# Tuning a nanobody against a nucleotidyltransferase domain

The starting design is a 124-residue nanobody that meets its target, a Chitinophagaceae nucleotidyltransferase domain-containing protein, with its CDR loops and part of its framework. All structures and changes in binding here are predictions, not measurements.

Target: MKDQIHHTIKSMVNSFLPNAQVLLFGSRARGESTIDSDYDLLVITRETYAPRVKMNWESKIRKALVNELNLPFDVIIQSEKEVSQKKNLSGHIVYYAMKEAVEI

Starting nanobody, numbered sequentially: EVQLVESGGGVVQPGGSLRLSCAASGFTDSASKMYWYRQAAGIERELIASIHYDGTTFYADSVKGRFTISRDNSENTMYLQMNSLRAEDTGLYYCVKKPFLFGFRSPLYGAAHWGQGTLVTVSS

The predicted pose of the binder on its target:
Amino acid sequence: MKDQIHHTIKSMVNSFLPNAQVLLFGSRARGESTIDSDYDLLVITRETYAPRVKMNWESKIRKALVNELNLPFDVIIQSEKEVSQKKNLSGHIVYYAMKEAVEI
Amino acid sequence: EVQLVESGGGVVQPGGSLRLSCAASGFTDSASKMYWYRQAAGIERELIASIHYDGTTFYADSVKGRFTISRDNSENTMYLQMNSLRAEDTGLYYCVKKPFLFGFRSPLYGAAHWGQGTLVTVSS
Repeated sequence: MKDQIHHTIKSMVNSFLPNAQVLLFGSRARGESTIDSDYDLLVITRETYAPRVKMNWESKIRKALVNELNLPFDVIIQSEKEVSQKKNLSGHIVYYAMKEAVEI
Repeated sequence: EVQLVESGGGVVQPGGSLRLSCAASGFTDSASKMYWYRQAAGIERELIASIHYDGTTFYADSVKGRFTISRDNSENTMYLQMNSLRAEDTGLYYCVKKPFLFGFRSPLYGAAHWGQGTLVTVSS
């Protein structure tokens, strides 16, 4: 069930990053997905992390989700501050993600 | 100019092996996620494997344990080693590259680049 998948995603992300907001974007958010489409996740944190720290968390979360659900995932971590700064930058993924994202 | 060129398809008997290659050129992002899709006649395209720049792999249940995806980032090339091939594996195999998250500029966010495909035929 899609509700159970979203619940599991939220629960697993929050086990690594408590209180993080999880948004779904991409084809699944647009309703254009197939069963094999990526889950594209924007994880919004209160704290801003250094790029290497974000990459480490993104990799850990992505691997955990793929292992648990056997579905393809992409994970981006951005702080609330970074989202505010980047949502108006048309060359940045946050700009596009925020136009279609749905909270899970 | 963006290009994805697949090679390595051919005719093989059940139980045989093939190795597909995909050479990528013209991309401006430094990291990406790459995919192998296949399409059998009369069936929608199916994601069979993907590989992330950090080495994270995904495999569809139908190929898990038989196929291995890998990439050579220094040569911007992706591979699919296909073992224990079955008649059901027959189809057109596409290399696909999604623009990576940072630096993407297209208003058609999420648009993937597709190769022309390489045909794999598994028959006795």

The binder's K33, Y35 and K98 gather around target D38, with K98 also reaching D40. In CDR2, H52 hydrogen-bonds to target D74, while D54 and T56 lie against the helix bearing target R62. Binder F58 covers target N70, L71 and P72, and CDR3's L101 and Y109 rest on a hydrophobic patch around target I93.

Each candidate mutates the parent, the best design so far.

## 1. Y35H/H52K/F58L/F102S

Y35H/H52K/F58L/F102S is predicted to impair binding. In the parent, Y35 and H52 hydrogen-bond to target aspartates, F58 covers a target loop, and F102 has no steady partner. The candidate cannot be placed reliably, so the cause is unclear.

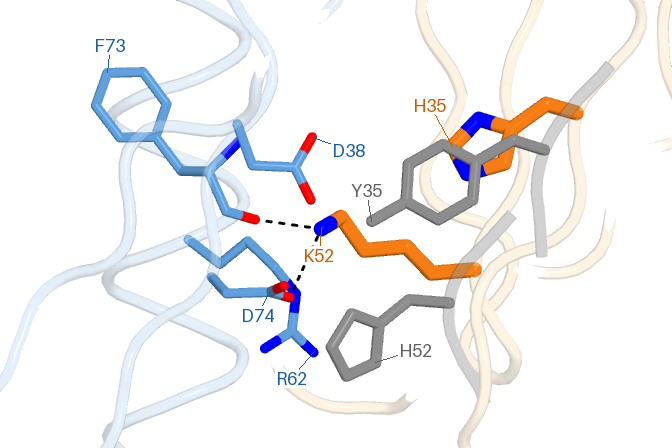
H52K and Y35H near target D38, R62 and D74, with old side chains gray, new ones orange and target residues blue. The close-ups each come from a single predicted structure, whose polar contacts are dashed; some don't hold up in repeat predictions, and the text doesn't count them.

## 2. F58Y/K98R/F102R/P107G

Predicted binding improves with F58Y/K98R/F102R/P107G, which becomes the parent. Y58 and R98 keep their predecessors' contacts, while G107 gives up a faint touch on target Y96 and binder L101 leaves target I93. R102 gains a salt bridge to target E58, though near the like-charged target K54. That bridge may help, but no mutation can be credited alone.

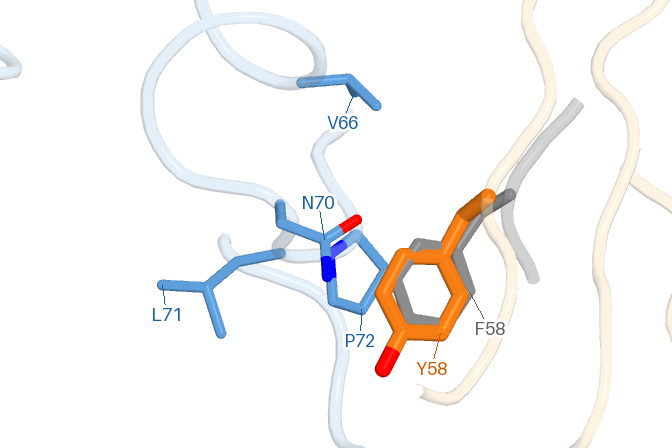
F58Y beside target N70, L71 and P72.

## 3. T56E

T56E is predicted to impair binding. The parent's threonine nestles against target R62, K63 and V66. Glutamate looks complementary to those positive charges, but may fit less well than a compact, branched side chain. No trustworthy pose is available to check this.

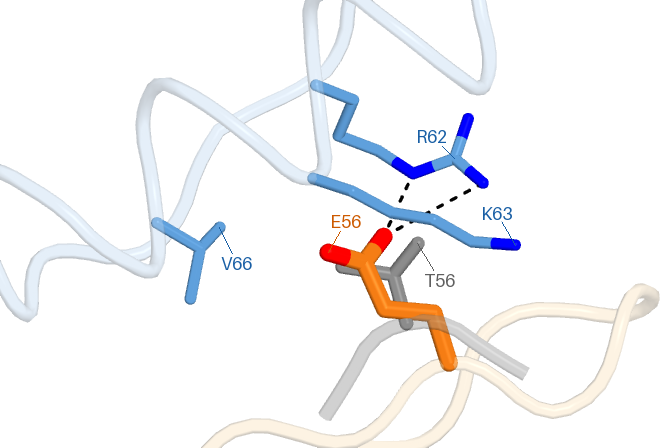
T56E beside target R62, K63 and V66.

## 4. T57I

T57I improves predicted binding and is kept. Either side chain only grazes target V66, so the benefit may be indirect. Binder L47 now meets target P72, and binder D54 and R105 gain backbone hydrogen bonds with target K63 and G91, respectively.

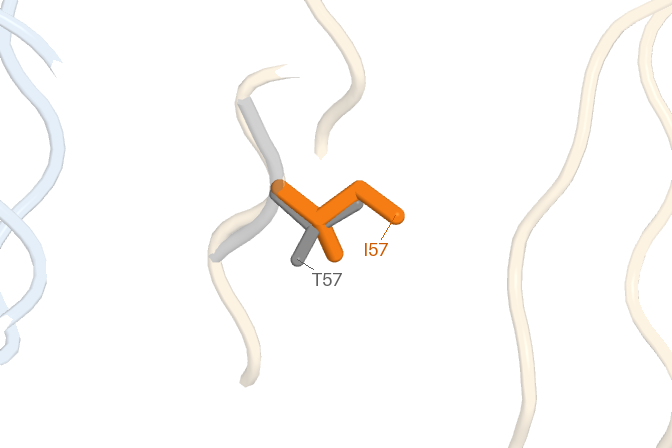
T57I, with no target residue close enough to draw.

## 5. T56W/Y58L/G103E/F104L

T56W/Y58L/G103E/F104L is predicted to impair binding severely. It enlarges two small residues and removes aromatic rings that lay against target P72 and H92. Crowding and lost packing are plausible, but the new pose is too uncertain to tell.

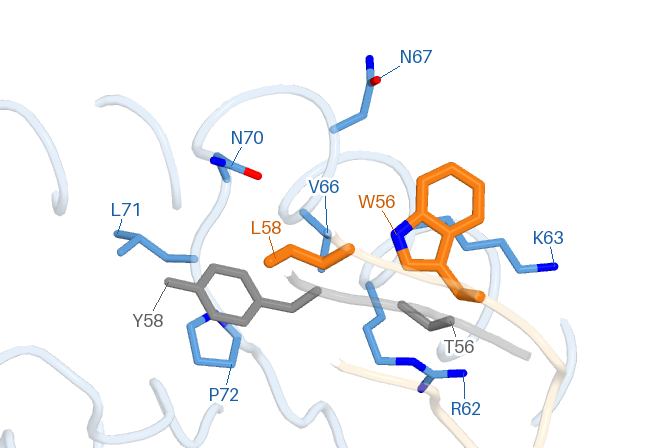
Y58L and T56W near target R62, V66, N70 and P72.

## 6. K33F

With K33F, predicted binding is impaired. Lysine forms a salt bridge with target D38 and a hydrogen bond to the target F73 backbone. Phenylalanine lies against target F73 and D74 but can make neither bond, and binder H52 also loses its bond to D74. This acidic site seems to prefer a charged donor.

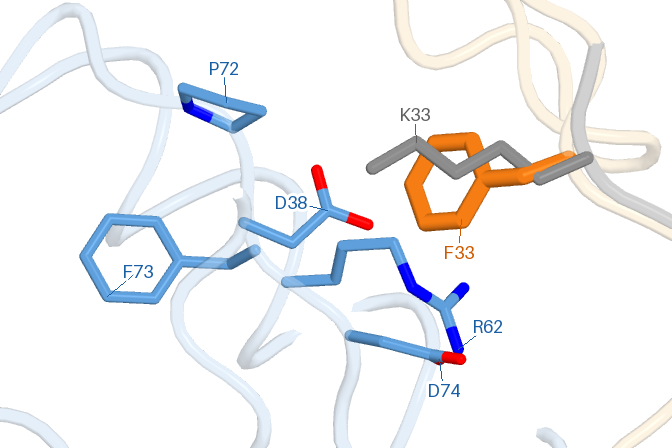
K33F among target D38, F73 and D74.

## 7. R105I

R105I is predicted to improve binding and joins the parent. The backbone hydrogen bond with target G91 survives, and isoleucine adds packing against target I93 and Y96. A hydrophobic side chain probably suits that surface well enough to outweigh binder L101's lost contact with target D74.

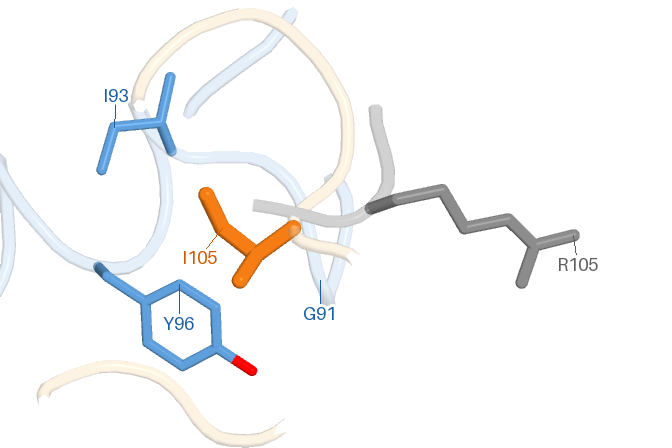
R105I beside target G91, I93 and Y96.

## 8. Y35L/I57A/R98N/Y109W

Y35L/I57A/R98N/Y109W greatly impairs predicted binding. L35 loses the hydrogen bond to target D38, and N98 the salt bridges to target D38 and D40. W109 merely brushes target Y96, where tyrosine packed and also bonded to target E100. Position 57 stays peripheral. The lost polar contacts probably matter despite some gains elsewhere, though their effects cannot be separated.

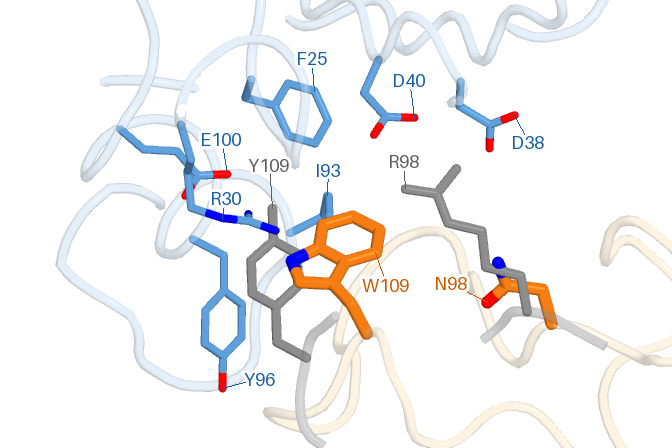
Y109W and R98N with target D38, D40, Y96 and E100.

## 9. F100A

Binding is predicted to improve with F100A, which is carried forward. Neither residue holds a steady target contact, but neighboring L101 now settles against target F25, D40 and D74. Removing the ring may let CDR3 seat more closely.

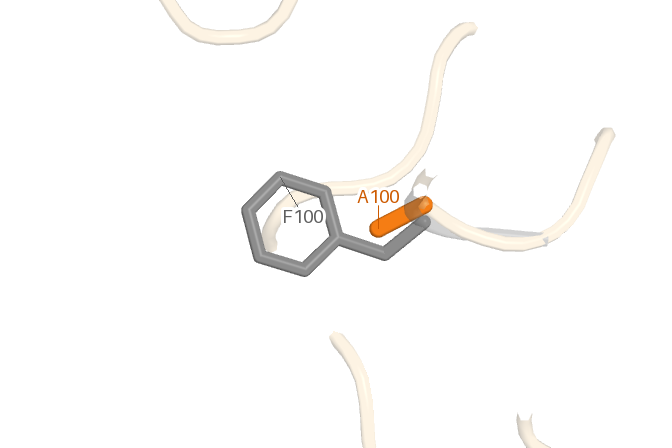
F100A, with no target residue within drawing range.

## 10. H52N

H52N is predicted to impair binding. Histidine hydrogen-bonds to target R62 and D74 and leans on R62. The smaller asparagine hardly reaches either, which likely explains the loss.

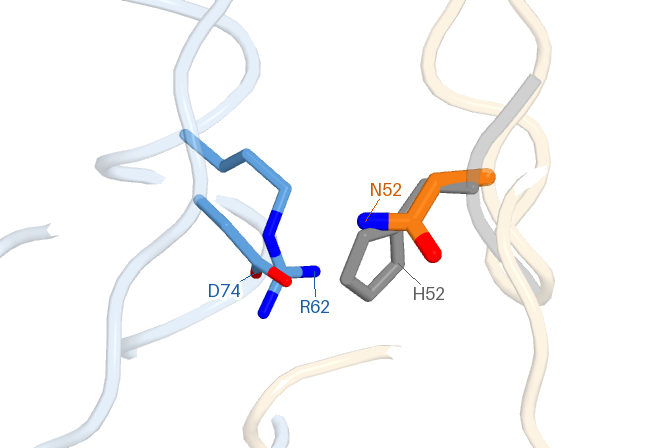
H52N beside target R62 and D74.

## 11. A31L

A31L leaves predicted binding essentially unchanged, so the parent stays. Neither side chain at this CDR1 position engages the target steadily.

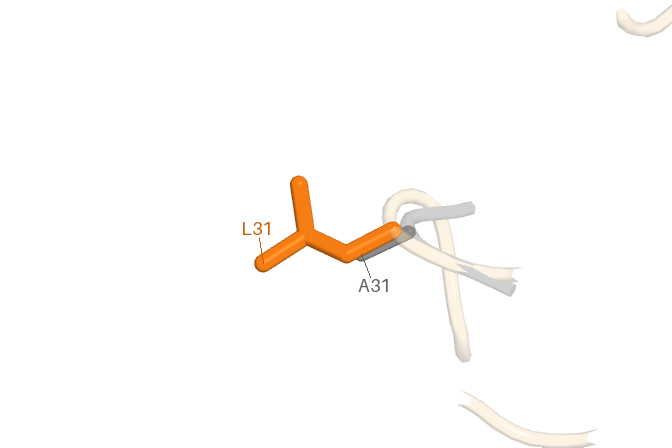
A31L, with no target residue near enough to show.

## 12. T56D

T56D is predicted to impair binding sharply. Aspartate gains salt bridges to target R62 and K63 and a hydrogen bond to target S59. However, it gives up target V66, and binder D54 loses its bonds to S59 and K63. As with glutamate, matching charge seems a poor substitute for threonine's fit.

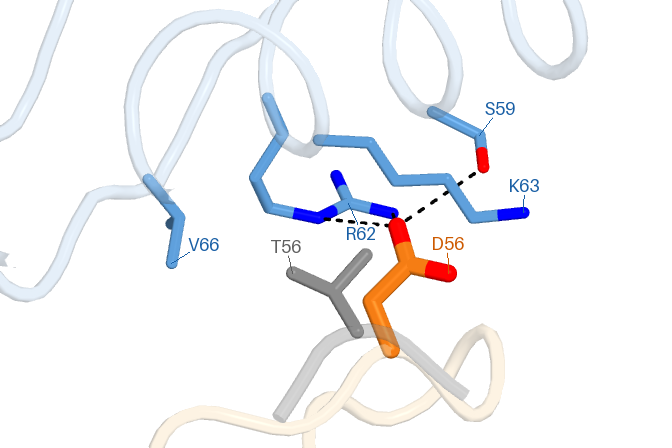
T56D among target S59, R62, K63 and V66.

## 13. H52N/A111V/A112K

H52N/A111V/A112K improves predicted binding and becomes the parent. N52 hydrogen-bonds to target D74 but lacks histidine's hold on target R62. In CDR3, V111 stays off the target and K112 just reaches target D38. Since H52N alone was unfavorable, the CDR3 pair appears to compensate, perhaps through loop shape or charge. The contacts do not settle how.

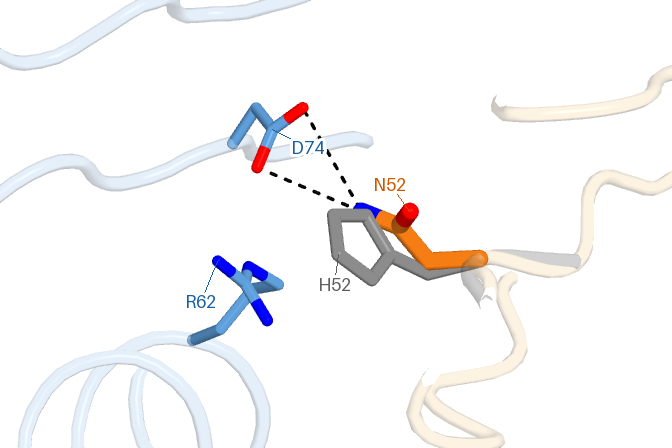
H52N with target R62 and D74.

## 14. G103Q

G103Q is predicted to impair binding. Glycine's backbone hydrogen bond with target I93 disappears, binder F104 leaves target L89, and binder I105 loses target G91 and I93. This stretch of CDR3 may need glycine's small size or flexibility to lie against the target.

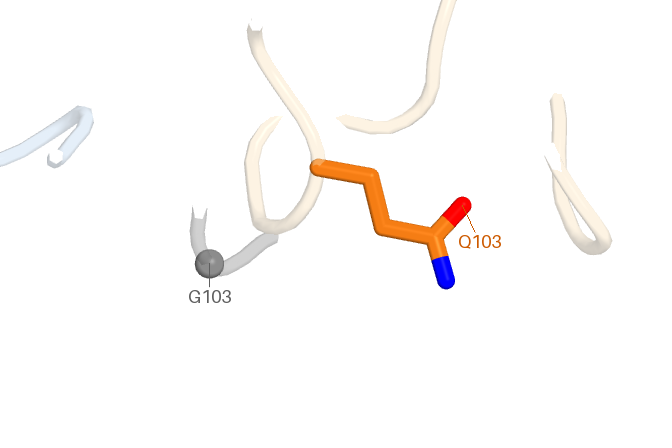
G103Q, with the old binder laid onto the new pose and no target residue close enough to draw.

## 15. I57T/Y58F/R98K/A100G

Predicted binding is heavily impaired by I57T/Y58F/R98K/A100G. Positions 57, 58 and 100 show no change in direct contacts, while K98 keeps target D38 and D40 but misses D74, which arginine reaches in this parent. Binder D54 and L101 also lose contacts with target K63 and D40, respectively. Shorter reach and a looser CDR3 could both contribute.

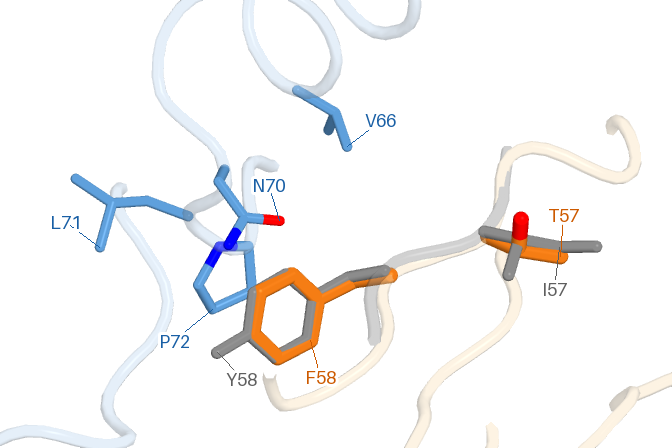
Y58F and I57T near target V66, N70, L71 and P72.

## 16. L101H

L101H makes little difference to predicted binding and is not kept. Histidine retains leucine's packing against target F25 and I93 but not D40 and D74, suggesting some tolerance here.

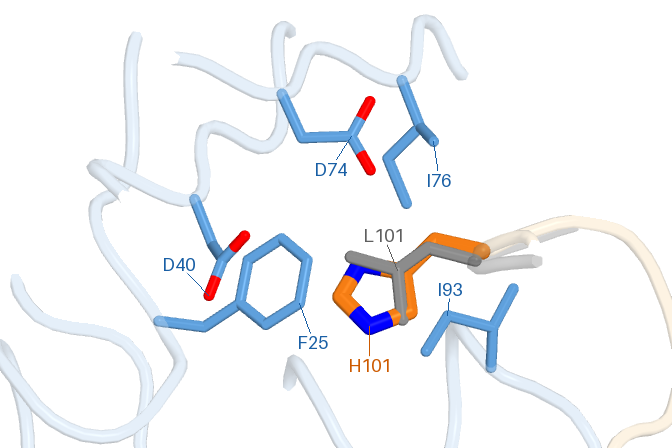
L101H among target F25, D40, D74 and I93.

## 17. R98H/F104R/I105L/Y109V

R98H/F104R/I105L/Y109V is predicted to impair binding greatly. H98 loses arginine's salt bridges, R104 and L105 only skim the loop around target G91, and V109 keeps target Y96 but not I93 or E100. Charge pairing and packing erode together, so no single mutation can be blamed.

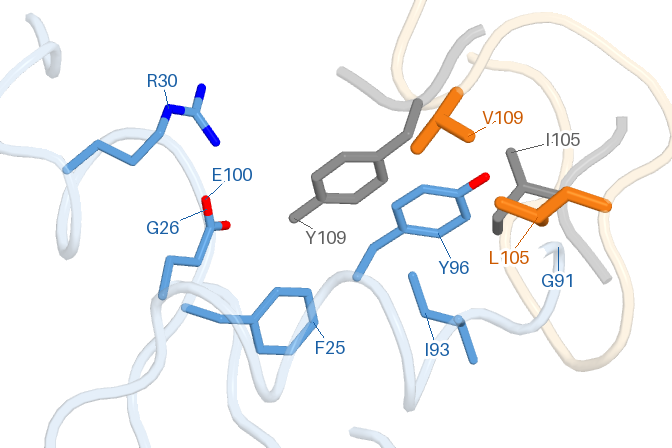
Y109V and I105L near target G91, I93, Y96 and E100.

## The resulting design

The best design is candidate 13, predicted to bind far better than the start. It carries H52N/T57I/F58Y/K98R/F100A/F102R/R105I/P107G/A111V/A112K, and its interface is modelled with confidence.

Final nanobody: EVQLVESGGGVVQPGGSLRLSCAASGFTDSASKMYWYRQAAGIERELIASINYDGTIYYADSVKGRFTISRDNSENTMYLQMNSLRAEDTGLYYCVKRPALRGFISGLYGVKHWGQGTLVTVSS

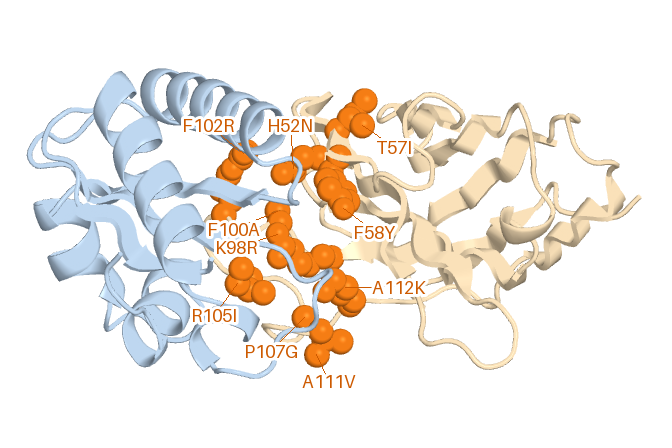
The final complex, with the target pale blue, the binder pale orange and side chains that differ from the start as orange spheres.

## What this target wants

At the target's acidic cluster of D38, D40 and D74, the predictions favor positive charges and hydrogen-bond donors: binder K33, Y35 and a far-reaching R98. Binder N52 is favored over histidine only in the company of V111 and K112.

Around target G91, I93 and Y96, they favor a close-lying CDR3, with glycine at 103 and hydrophobic or aromatic side chains at L101, F104, I105 and Y109. Binder A100 and I57 appear to help indirectly.

Along the helix bearing target R62, they favor binder D54 beside a compact, neutral T56, with an aromatic ring at binder position 58 covering target N70 through P72.

The changes to avoid, by these predictions, are an acid at binder position 56, bulk at 103, and removing the charged partners of the target's aspartates. A new salt bridge may not pay if it costs the neighboring residues their contacts.